Antibody Fv designs against FliW

The target was flagellar assembly factor FliW from Nitrosomonadales.

Target sequence: MKFTLTRFGSEVVDIDPQTVVSFPRGIAPFDKCTQYKLFHEEGKPSVFWLQSLDEADILFSVTDPSLLNLNYDVTLSEEEQALLEAEPGEELLLAVILYKNEMGVQANSRAPIILNINKRLGLQKTLQEIELQVSIKGS

Starting Fv, numbered sequentially along each chain: VH: QVHLQQSGAELMKPGASVKISCKATGYNDEIALTEWVKQRPGHGLEWLGEITSGFNSVHYNEKFKGKATFTTDTSSNTAYMQLSSLTSEDSAVYYCSRIFGFYAMNYWGQGTSVTVSS VL: DIVMTQATPSIPVTPGESVSISCRSNKSEGPFGVNPNIYWFLQRPGQSPRLLIFRIRNRVSGVPDRFSGSGSGTAFTLRISRVEAADVGIYFCLQKHGGLKTFGAGTKLELK

In silico complex, binder last:
Amino acid sequence: MKFTLTRFGSEVVDIDPQTVVSFPRGIAPFDKCTQYKLFHEEGKPSVFWLQSLDEADILFSVTDPSLLNLNYDVTLSEEEQALLEAEPGEELLLAVILYKNEMGVQANSRAPIILNINKRLGLQKTLQEIELQVSIKGS
Amino acid sequence: QVHLQQSGAELMKPGASVKISCKATGYNDEIALTEWVKQRPGHGLEWLGEITSGFNSVHYNEKFKGKATFTTDTSSNTAYMQLSSLTSEDSAVYYCSRIFGFYAMNYWGQGTSVTVSS
Amino acid sequence: DIVMTQATPSIPVTPGESVSISCRSNKSEGPFGVNPNIYWFLQRPGQSPRLLIFRIRNRVSGVPDRFSGSGSGTAFTLRISRVEAADVGIYFCLQKHGGLKTFGAGTKLELK
């Protein structure tokens, strides 16, 4: 599939289906954008991009929260496990969305992204205030 | 191609301070995590902590808090570790590394030997 | 505090044999490993450590497929099939947990 990366100098690329991650619930506030290309730029392995394939102007930057000293103890509900098609022993990755404001680069630490890379499925999980007080440790 | 170059070996007196550099080339990331690791003969590898440039985050192993201080110079893509109040227990090889992320990186400096004389 | 135990300090091997190196942690990795946190390193004599396996079972690019990682909960294994002379060195496991990173004491792989 050919796609124009409008945020990267309008380069036309051939999208490898094996690099597409589906977000059945989307990524807030774009709940209708469900198909994303996950990639990083050459020489920049710490920040990944989630480029919407539904809307070329929708682009998220994400990173491993441990690079920011954000350590989560996330428990998935049965519904979340089903949405990710999660199986025991399967690797799930945690990511946080970065954004920039007047205070500099920030992370959306209350709404991490959970990725099942083997199934190419993703889910944004909004953490309750109580969940943030329990633990920021891996389980 | 990423390369981590550390400063040279240091021979130090007890009570002094030393500053070790780790310069990265071929690495152009907006967020750059540098790990610091200590190795003494017979003691294996010890994680000292980490510093992230671009996000202004520093995290120390509690055992080394107050002993080690991490800084960065983003313009030169260089990380620094300062060791204070040196004792013979600080005699070791010190590594900088960049290993962690979604796709693991496998970059280690060559090591910096610090020797603290009695 | 994380404690990573490598109970076997040294394993003698003959080239062509297979070997397993064990690592145990006092902090559990759950059945759904959201950011699984176990890593394996090799340090050859006179060299810097080298990452072999990240997140329990993923090989770093360029690491031969005769290296494999496995495990869950508190028990993890690095398996090396068809050991070669170049595999001699000290193998360290590492766990990331709660922002802390802790190495095991190492297991030395030696030729007989």

All structures and binding changes described here were predicted by computation, and none was observed in an experiment.

1. Light glycine 33, in CDR-L1, was changed to glutamine. The glycine had only grazed target Glu90 and Leu92. This design was predicted to bind better and became the reference. Gln33 lay loosely near target Asp73, Val74 and Leu92, while heavy Glu30 gained a salt bridge to target Lys44. With so little direct contact, the benefit may have come from a less flexible loop.

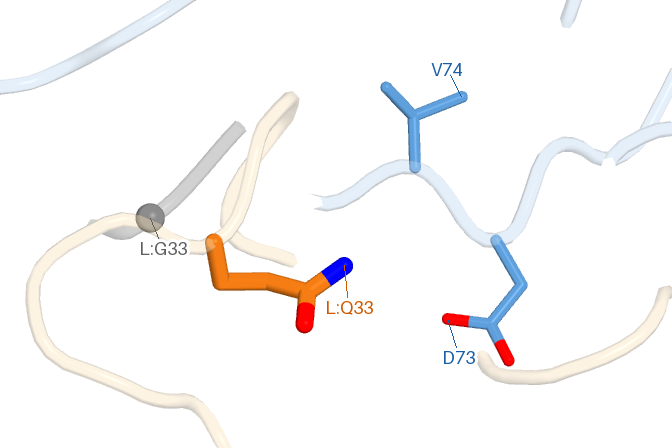
Light glycine 33 to glutamine near target Asp73 and Val74, with the old side chain gray, the new one orange and target residues blue. In every panel, a dashed line is a polar contact in that particular model; the text goes by what most predictions agree on, which may be fewer bonds.

2. Light glycine 98 in CDR-L3, which brushed target Asn71 and Gln133, became serine. Predicted binding was worse than for the reference. Ser98 hydrogen-bonded to Gln133, but heavy Glu30 and Ile31 lost packing on target Val47 and Thr63, suggesting a cost elsewhere in the interface.

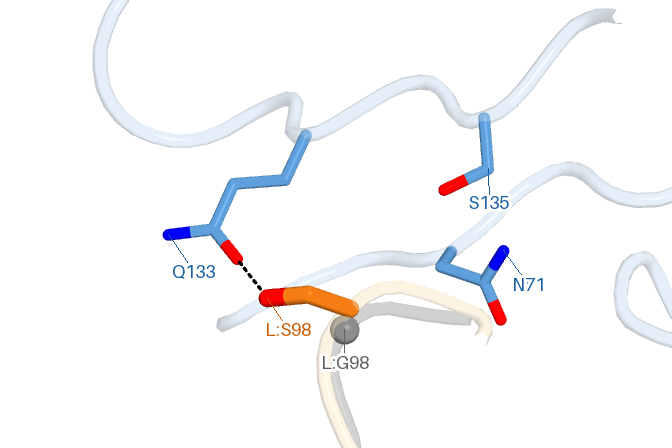
Light glycine 98 to serine, with target Asn71, Gln133 and Ser135.

3. The same glycine, at the edge of target Asn71 and Gln133, was changed to asparagine. This design too was predicted to bind worse. Asn98 packed against Gln133 and hydrogen-bonded to it, yet heavy Glu30 again left target Val47. The loop may need glycine's backbone freedom more than another polar contact.

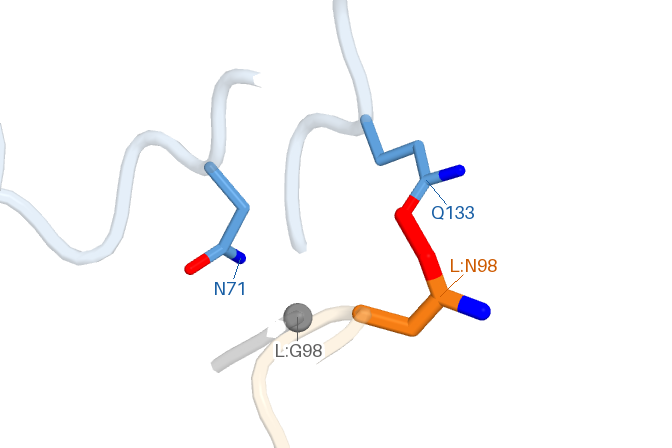
Light glycine 98 to asparagine, with target Asn71 and Gln133.

4. Heavy phenylalanine 100 in CDR-H3, in faint contact with target Ser66 and Leu67, became tyrosine. The prediction was for worse binding. Tyr100 packed on target Pro45, but its hydroxyl found no target partner, and the packing lost in design 2 was lost again. The added hydroxyl may have disturbed the fit.

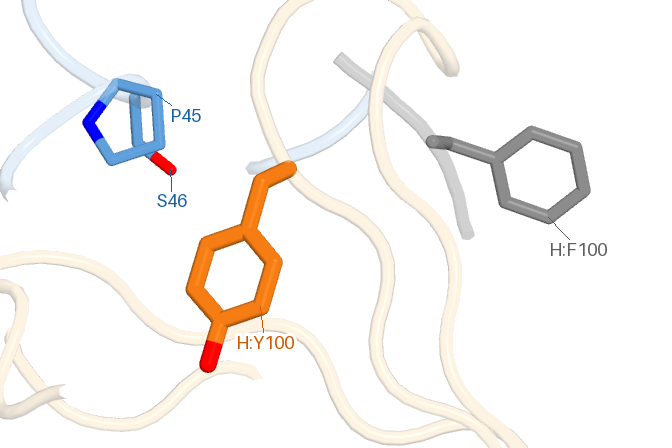
Heavy phenylalanine 100 to tyrosine near target Pro45 and Ser46, with the old binder laid onto the new pose.

5. Light arginine 57 in CDR-L2, which hydrogen-bonded to the backbone of target Gly89, was changed to glutamine. Predicted binding stayed about the same, and the reference was kept. Gln57 made no lasting target contact, so the arginine's bond probably contributed little.

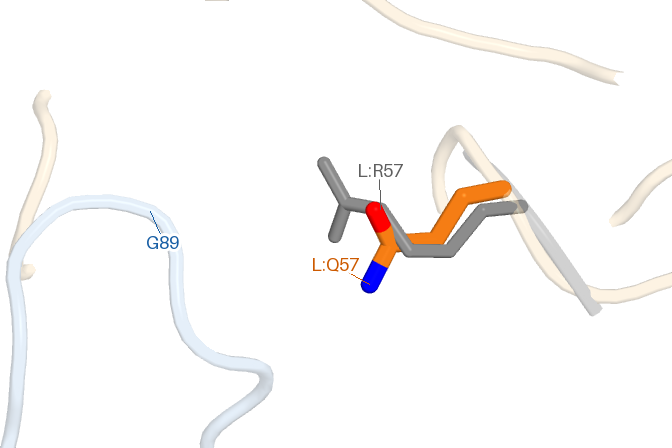
Light arginine 57 to glutamine, with target Gly89.

6. This design changed heavy aspartate 29 to valine, heavy leucine 33 to tryptophan, heavy phenylalanine 102 to isoleucine and light glutamine 33 to tryptophan. On the target, Asp29 had hydrogen-bonded to Ser46, Leu33 had rested on Leu67, Phe102 had packed against Phe48, Thr63, Asp64 and Ala95, and Gln33 had skimmed Leu92. The design was predicted to bind far worse. It had no reliable modelled pose, so no new contacts could be read and no single change blamed.

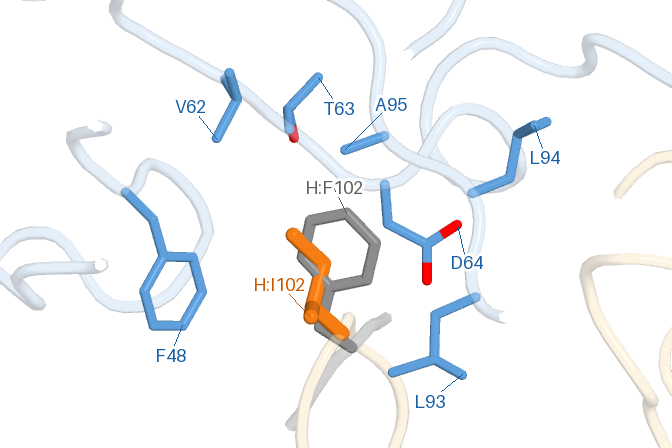
Heavy phenylalanine 102 to isoleucine, with target Phe48, Val62 to Asp64 and Leu93 to Ala95.

7. On the heavy chain, serine 57 and valine 58 both became threonine, tyrosine 103 became phenylalanine and alanine 104 became arginine. Ser57 had hydrogen-bonded to target Asn69, Val58 had grazed it, Tyr103 had packed on target Pro45 and Phe48, and Ala104 had no regular partner. Binding was predicted to be worse. Arg104 formed a salt bridge with target Asp64 and the Thr58 backbone bonded to target Ser139, but Thr57 and Phe103 made only faint contact. The losses, which included heavy Glu30's salt bridge, apparently outweighed the gains.

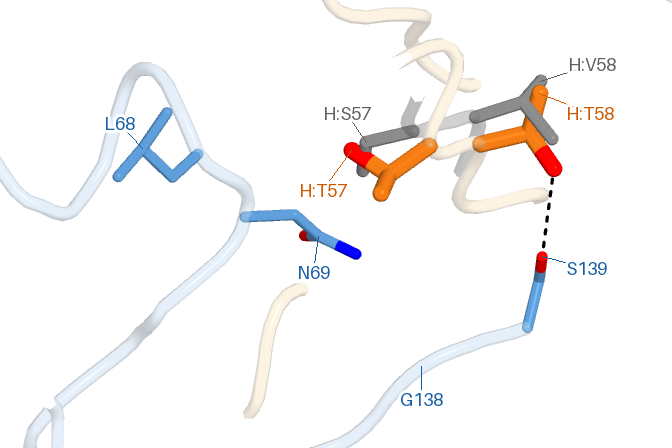
Heavy serine 57 and valine 58 to threonine, with target Leu68, Asn69, Gly138 and Ser139.

8. Heavy asparagine 28 became aspartate, threonine 52 became serine, and serine 57 and isoleucine 99 both became threonine. Asn28 had lain loosely by target Gly43 and Lys44, Thr52 had hydrogen-bonded to the backbone of target Leu67, Ser57 had bonded to target Asn69, and Ile99 had no steady contact. Predicted to bind better, this design became the reference with all four changes. Asp28 made a backbone hydrogen bond with Gly43 and packed on Lys44, whose positive charge may suit it. Thr57 took over the Leu67 bond that Ser52 gave up, and Thr99 grazed Leu67. The credit could not be divided among them.

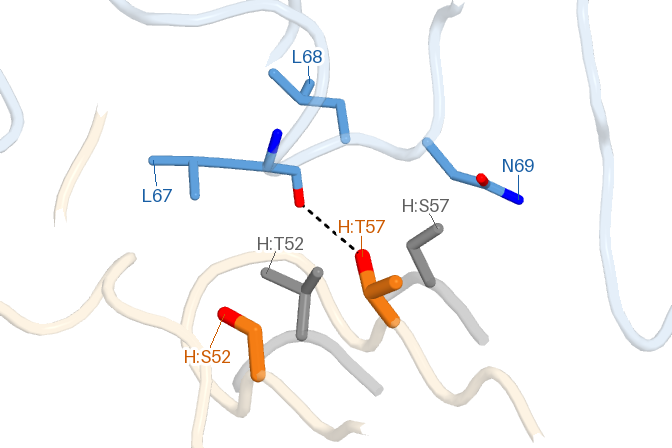
Heavy serine 57 to threonine and threonine 52 to serine, with target Leu67, Leu68 and Asn69.

9. The changes were heavy tyrosine 27 to phenylalanine, heavy aspartate 29 to asparagine, heavy isoleucine 31 to leucine and light proline 36 to glycine. On the target, Tyr27 had brushed Gly43, Asp29 had held the Lys44 to Ser46 loop, Ile31 had packed on Ser46, Val47 and Leu67, and Pro36 had rested on Glu91. Predicted binding was far worse. Phe27 still brushed Gly43 and Leu31 reached target Thr63, but Asn29 and Gly36 lost their contacts. Losing Asp29's hydrogen bonds to Ser46 plausibly contributed, though that change was never made alone.

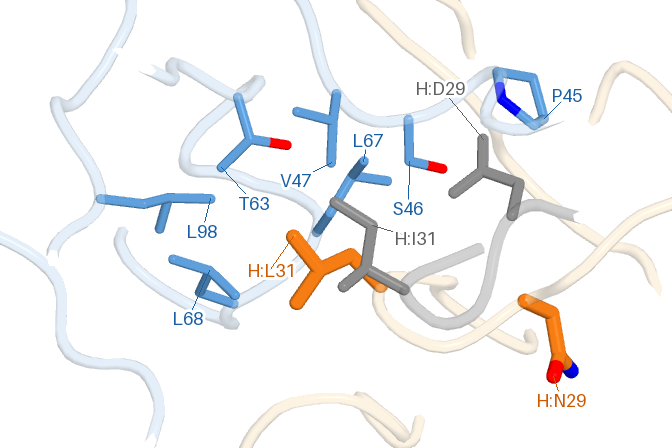
Heavy isoleucine 31 to leucine and aspartate 29 to asparagine, with target Pro45 to Val47, Thr63, Leu67, Leu68 and Leu98.

10. Heavy tyrosine 27 in CDR-H1, only just in reach of target Gly43, became leucine. Predicted binding was essentially unchanged, and the reference stayed. Leu27 packed on target Pro45, and this peripheral position seemed not to need an aromatic ring.

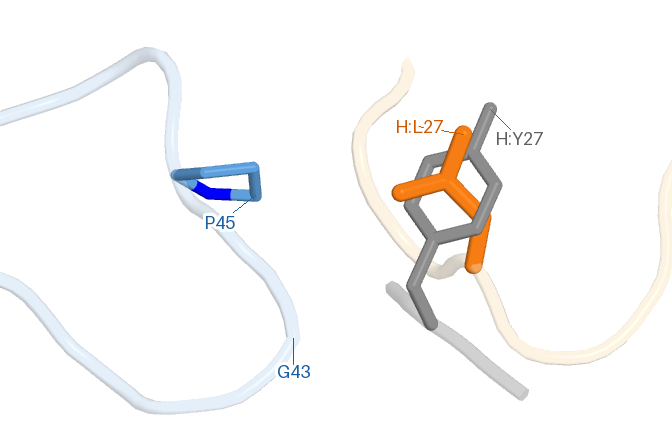
Heavy tyrosine 27 to leucine, with target Gly43 and Pro45.

11. Heavy glycine 101 became aspartate, light proline 31 became valine, and light phenylalanine 32 and arginine 55 both became isoleucine. The backbones of Gly101 and Pro31 had bonded to target Ser46 and Gly89 respectively. Phe32 had covered target Gln81, Ala86 to Pro88 and Leu92, and Arg55 had formed a salt bridge with target Glu91. The design was predicted to bind far worse, and its pose shifted. Val31 kept the backbone bond, but Asp101 sat near the like charge of target Asp64, Ile32 covered less surface and Ile55 lost the salt bridge. Any of these three could have hurt.

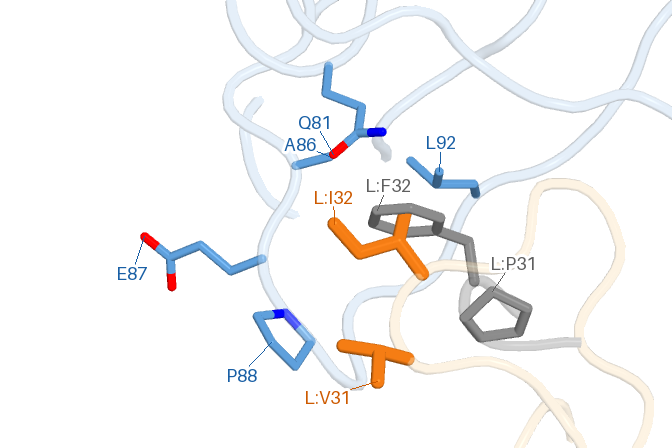
Light phenylalanine 32 to isoleucine and proline 31 to valine, with target Gln81, Ala86 to Pro88 and Leu92.

12. Light proline 36, which packed on target Glu91, was changed to asparagine. Worse binding was predicted. Like the glycine in design 9, Asn36 made no lasting contact, and heavy Phe55 came away from target Leu67 and Leu98. Proline probably supplied both packing and a stiffer CDR-L1.

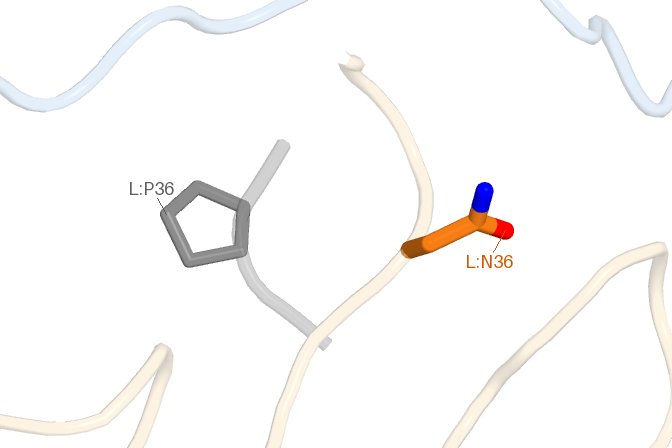
Light proline 36 to asparagine, with the old binder laid onto the new pose and no target residue close enough to draw.

13. Light valine 34, which lay against target Leu92 and Leu94, became leucine. The change made little difference to predicted binding and was not kept. Leu34 retained Leu92 and traded Leu94 for target Val74, so this hydrophobic patch appeared to accept either side chain.

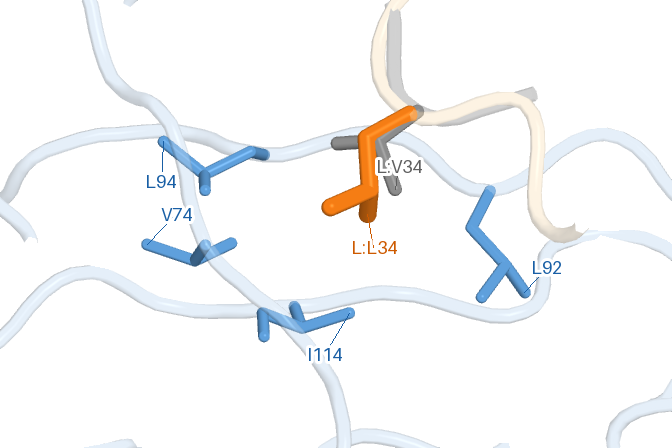
Light valine 34 to leucine, with target Val74, Leu92, Leu94 and Ile114.

14. Heavy phenylalanine 102 was changed to asparagine. It had packed against target Phe48, Thr63, Asp64 and Leu93 to Ala95, with a backbone hydrogen bond to Asp64. This single change was predicted to make binding far worse. Asn102 only grazed Asp64 and the pose moved, probably because a small polar side chain could not fill this largely hydrophobic site.

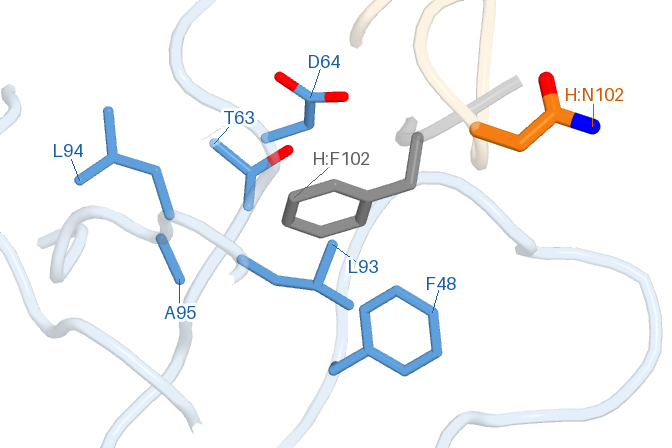
Heavy phenylalanine 102 to asparagine, with target Phe48, Thr63, Asp64 and Leu93 to Ala95.

15. Heavy tyrosine 27 became arginine, while light arginine 57 became glutamate, light asparagine 58 lysine and light glycine 98 asparagine. Asn58 had hydrogen-bonded to target Glu91, and the others had touched the target only faintly. The prediction was for far worse binding. Lys58 formed a salt bridge with Glu91, but Arg27 and Glu57 had no steady partners, Asn98 made only loose contacts and heavy Asp28 lost its bond to target Gly43. Asn98 had been unfavorable alone in design 3, though the other changes may have added to the loss.

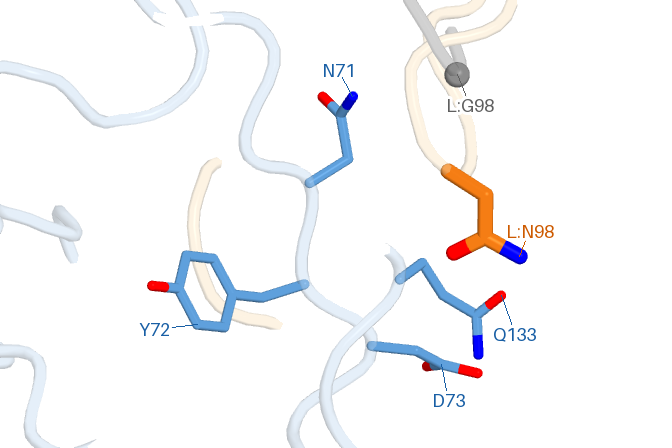
Light glycine 98 to asparagine, with target Asn71, Tyr72, Asp73 and Gln133.

16. Heavy glycine 101, whose backbone hydrogen-bonded to target Ser46, became arginine. The design was predicted to bind worse. Arg101 formed a salt bridge with target Asp64 and bonded to target Ser66, but the Ser46 bond disappeared and the pose shifted. Aspartate here had also accompanied a shift, so the position may have little room for a side chain of either charge.

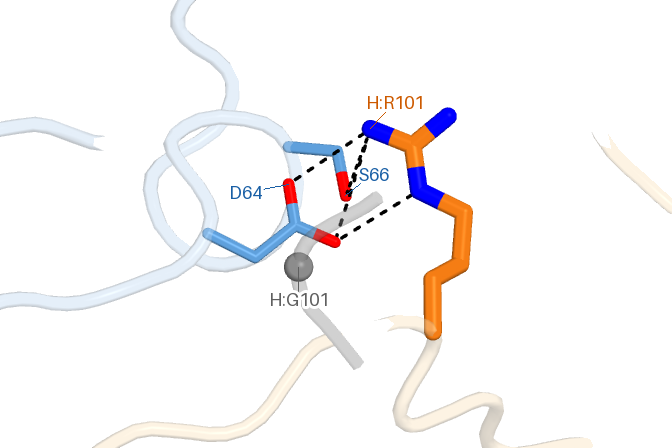
Heavy glycine 101 to arginine near target Asp64 and Ser66, with the old binder laid onto the new pose.

The best overall was design 8, which had a confidently modelled interface and was predicted to bind far better than the start. It carried light Gln33 and heavy Asp28, Ser52, Thr57 and Thr99.

Final sequence: VH: QVHLQQSGAELMKPGASVKISCKATGYDDEIALTEWVKQRPGHGLEWLGEISSGFNTVHYNEKFKGKATFTTDTSSNTAYMQLSSLTSEDSAVYYCSRTFGFYAMNYWGQGTSVTVSS VL: DIVMTQATPSIPVTPGESVSISCRSNKSEGPFQVNPNIYWFLQRPGQSPRLLIFRIRNRVSGVPDRFSGSGSGTAFTLRISRVEAADVGIYFCLQKHGGLKTFGAGTKLELK

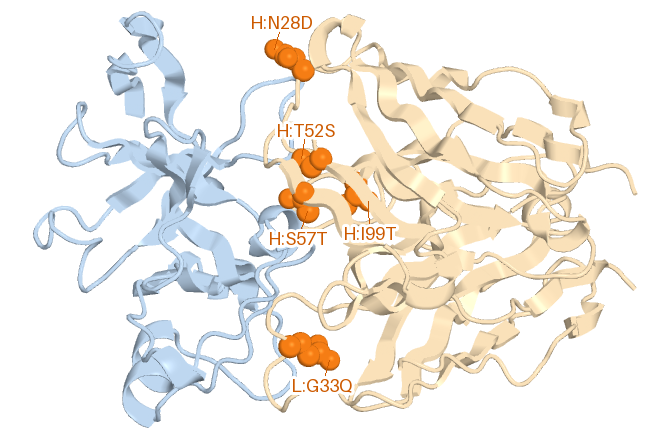
The final complex, with the target pale blue, the binder pale orange and side chains that differ from the start as orange spheres.

The predictions favored a large hydrophobic side chain at heavy 102, here phenylalanine, against target Phe48, Thr63 and Leu93 to Ala95. In the best design, heavy Asp28 and Asp29 held the target's Gly43 to Ser46 loop, while heavy Ile31, Leu33 and Phe55 packed around target Leu67 and heavy Thr57 bonded to its backbone. Light Gln33 and Asn35 made backbone hydrogen bonds with target Leu92, flanked by aromatic Phe32, aliphatic Val34 and rigid Pro36. Light Arg55 and Lys96 supplied positive charges for target Glu91 and Asp64. Many of these roles rested on modelled contacts rather than single changes.

The predictions also favored keeping glycine at heavy 101 and light 98, phenylalanine at heavy 100 and proline at light 36. They tolerated leucine at heavy 27 or light 34 and glutamine at light 57. They disfavored a small polar residue at heavy 102, and new hydrogen bonds or salt bridges gained at the expense of existing packing.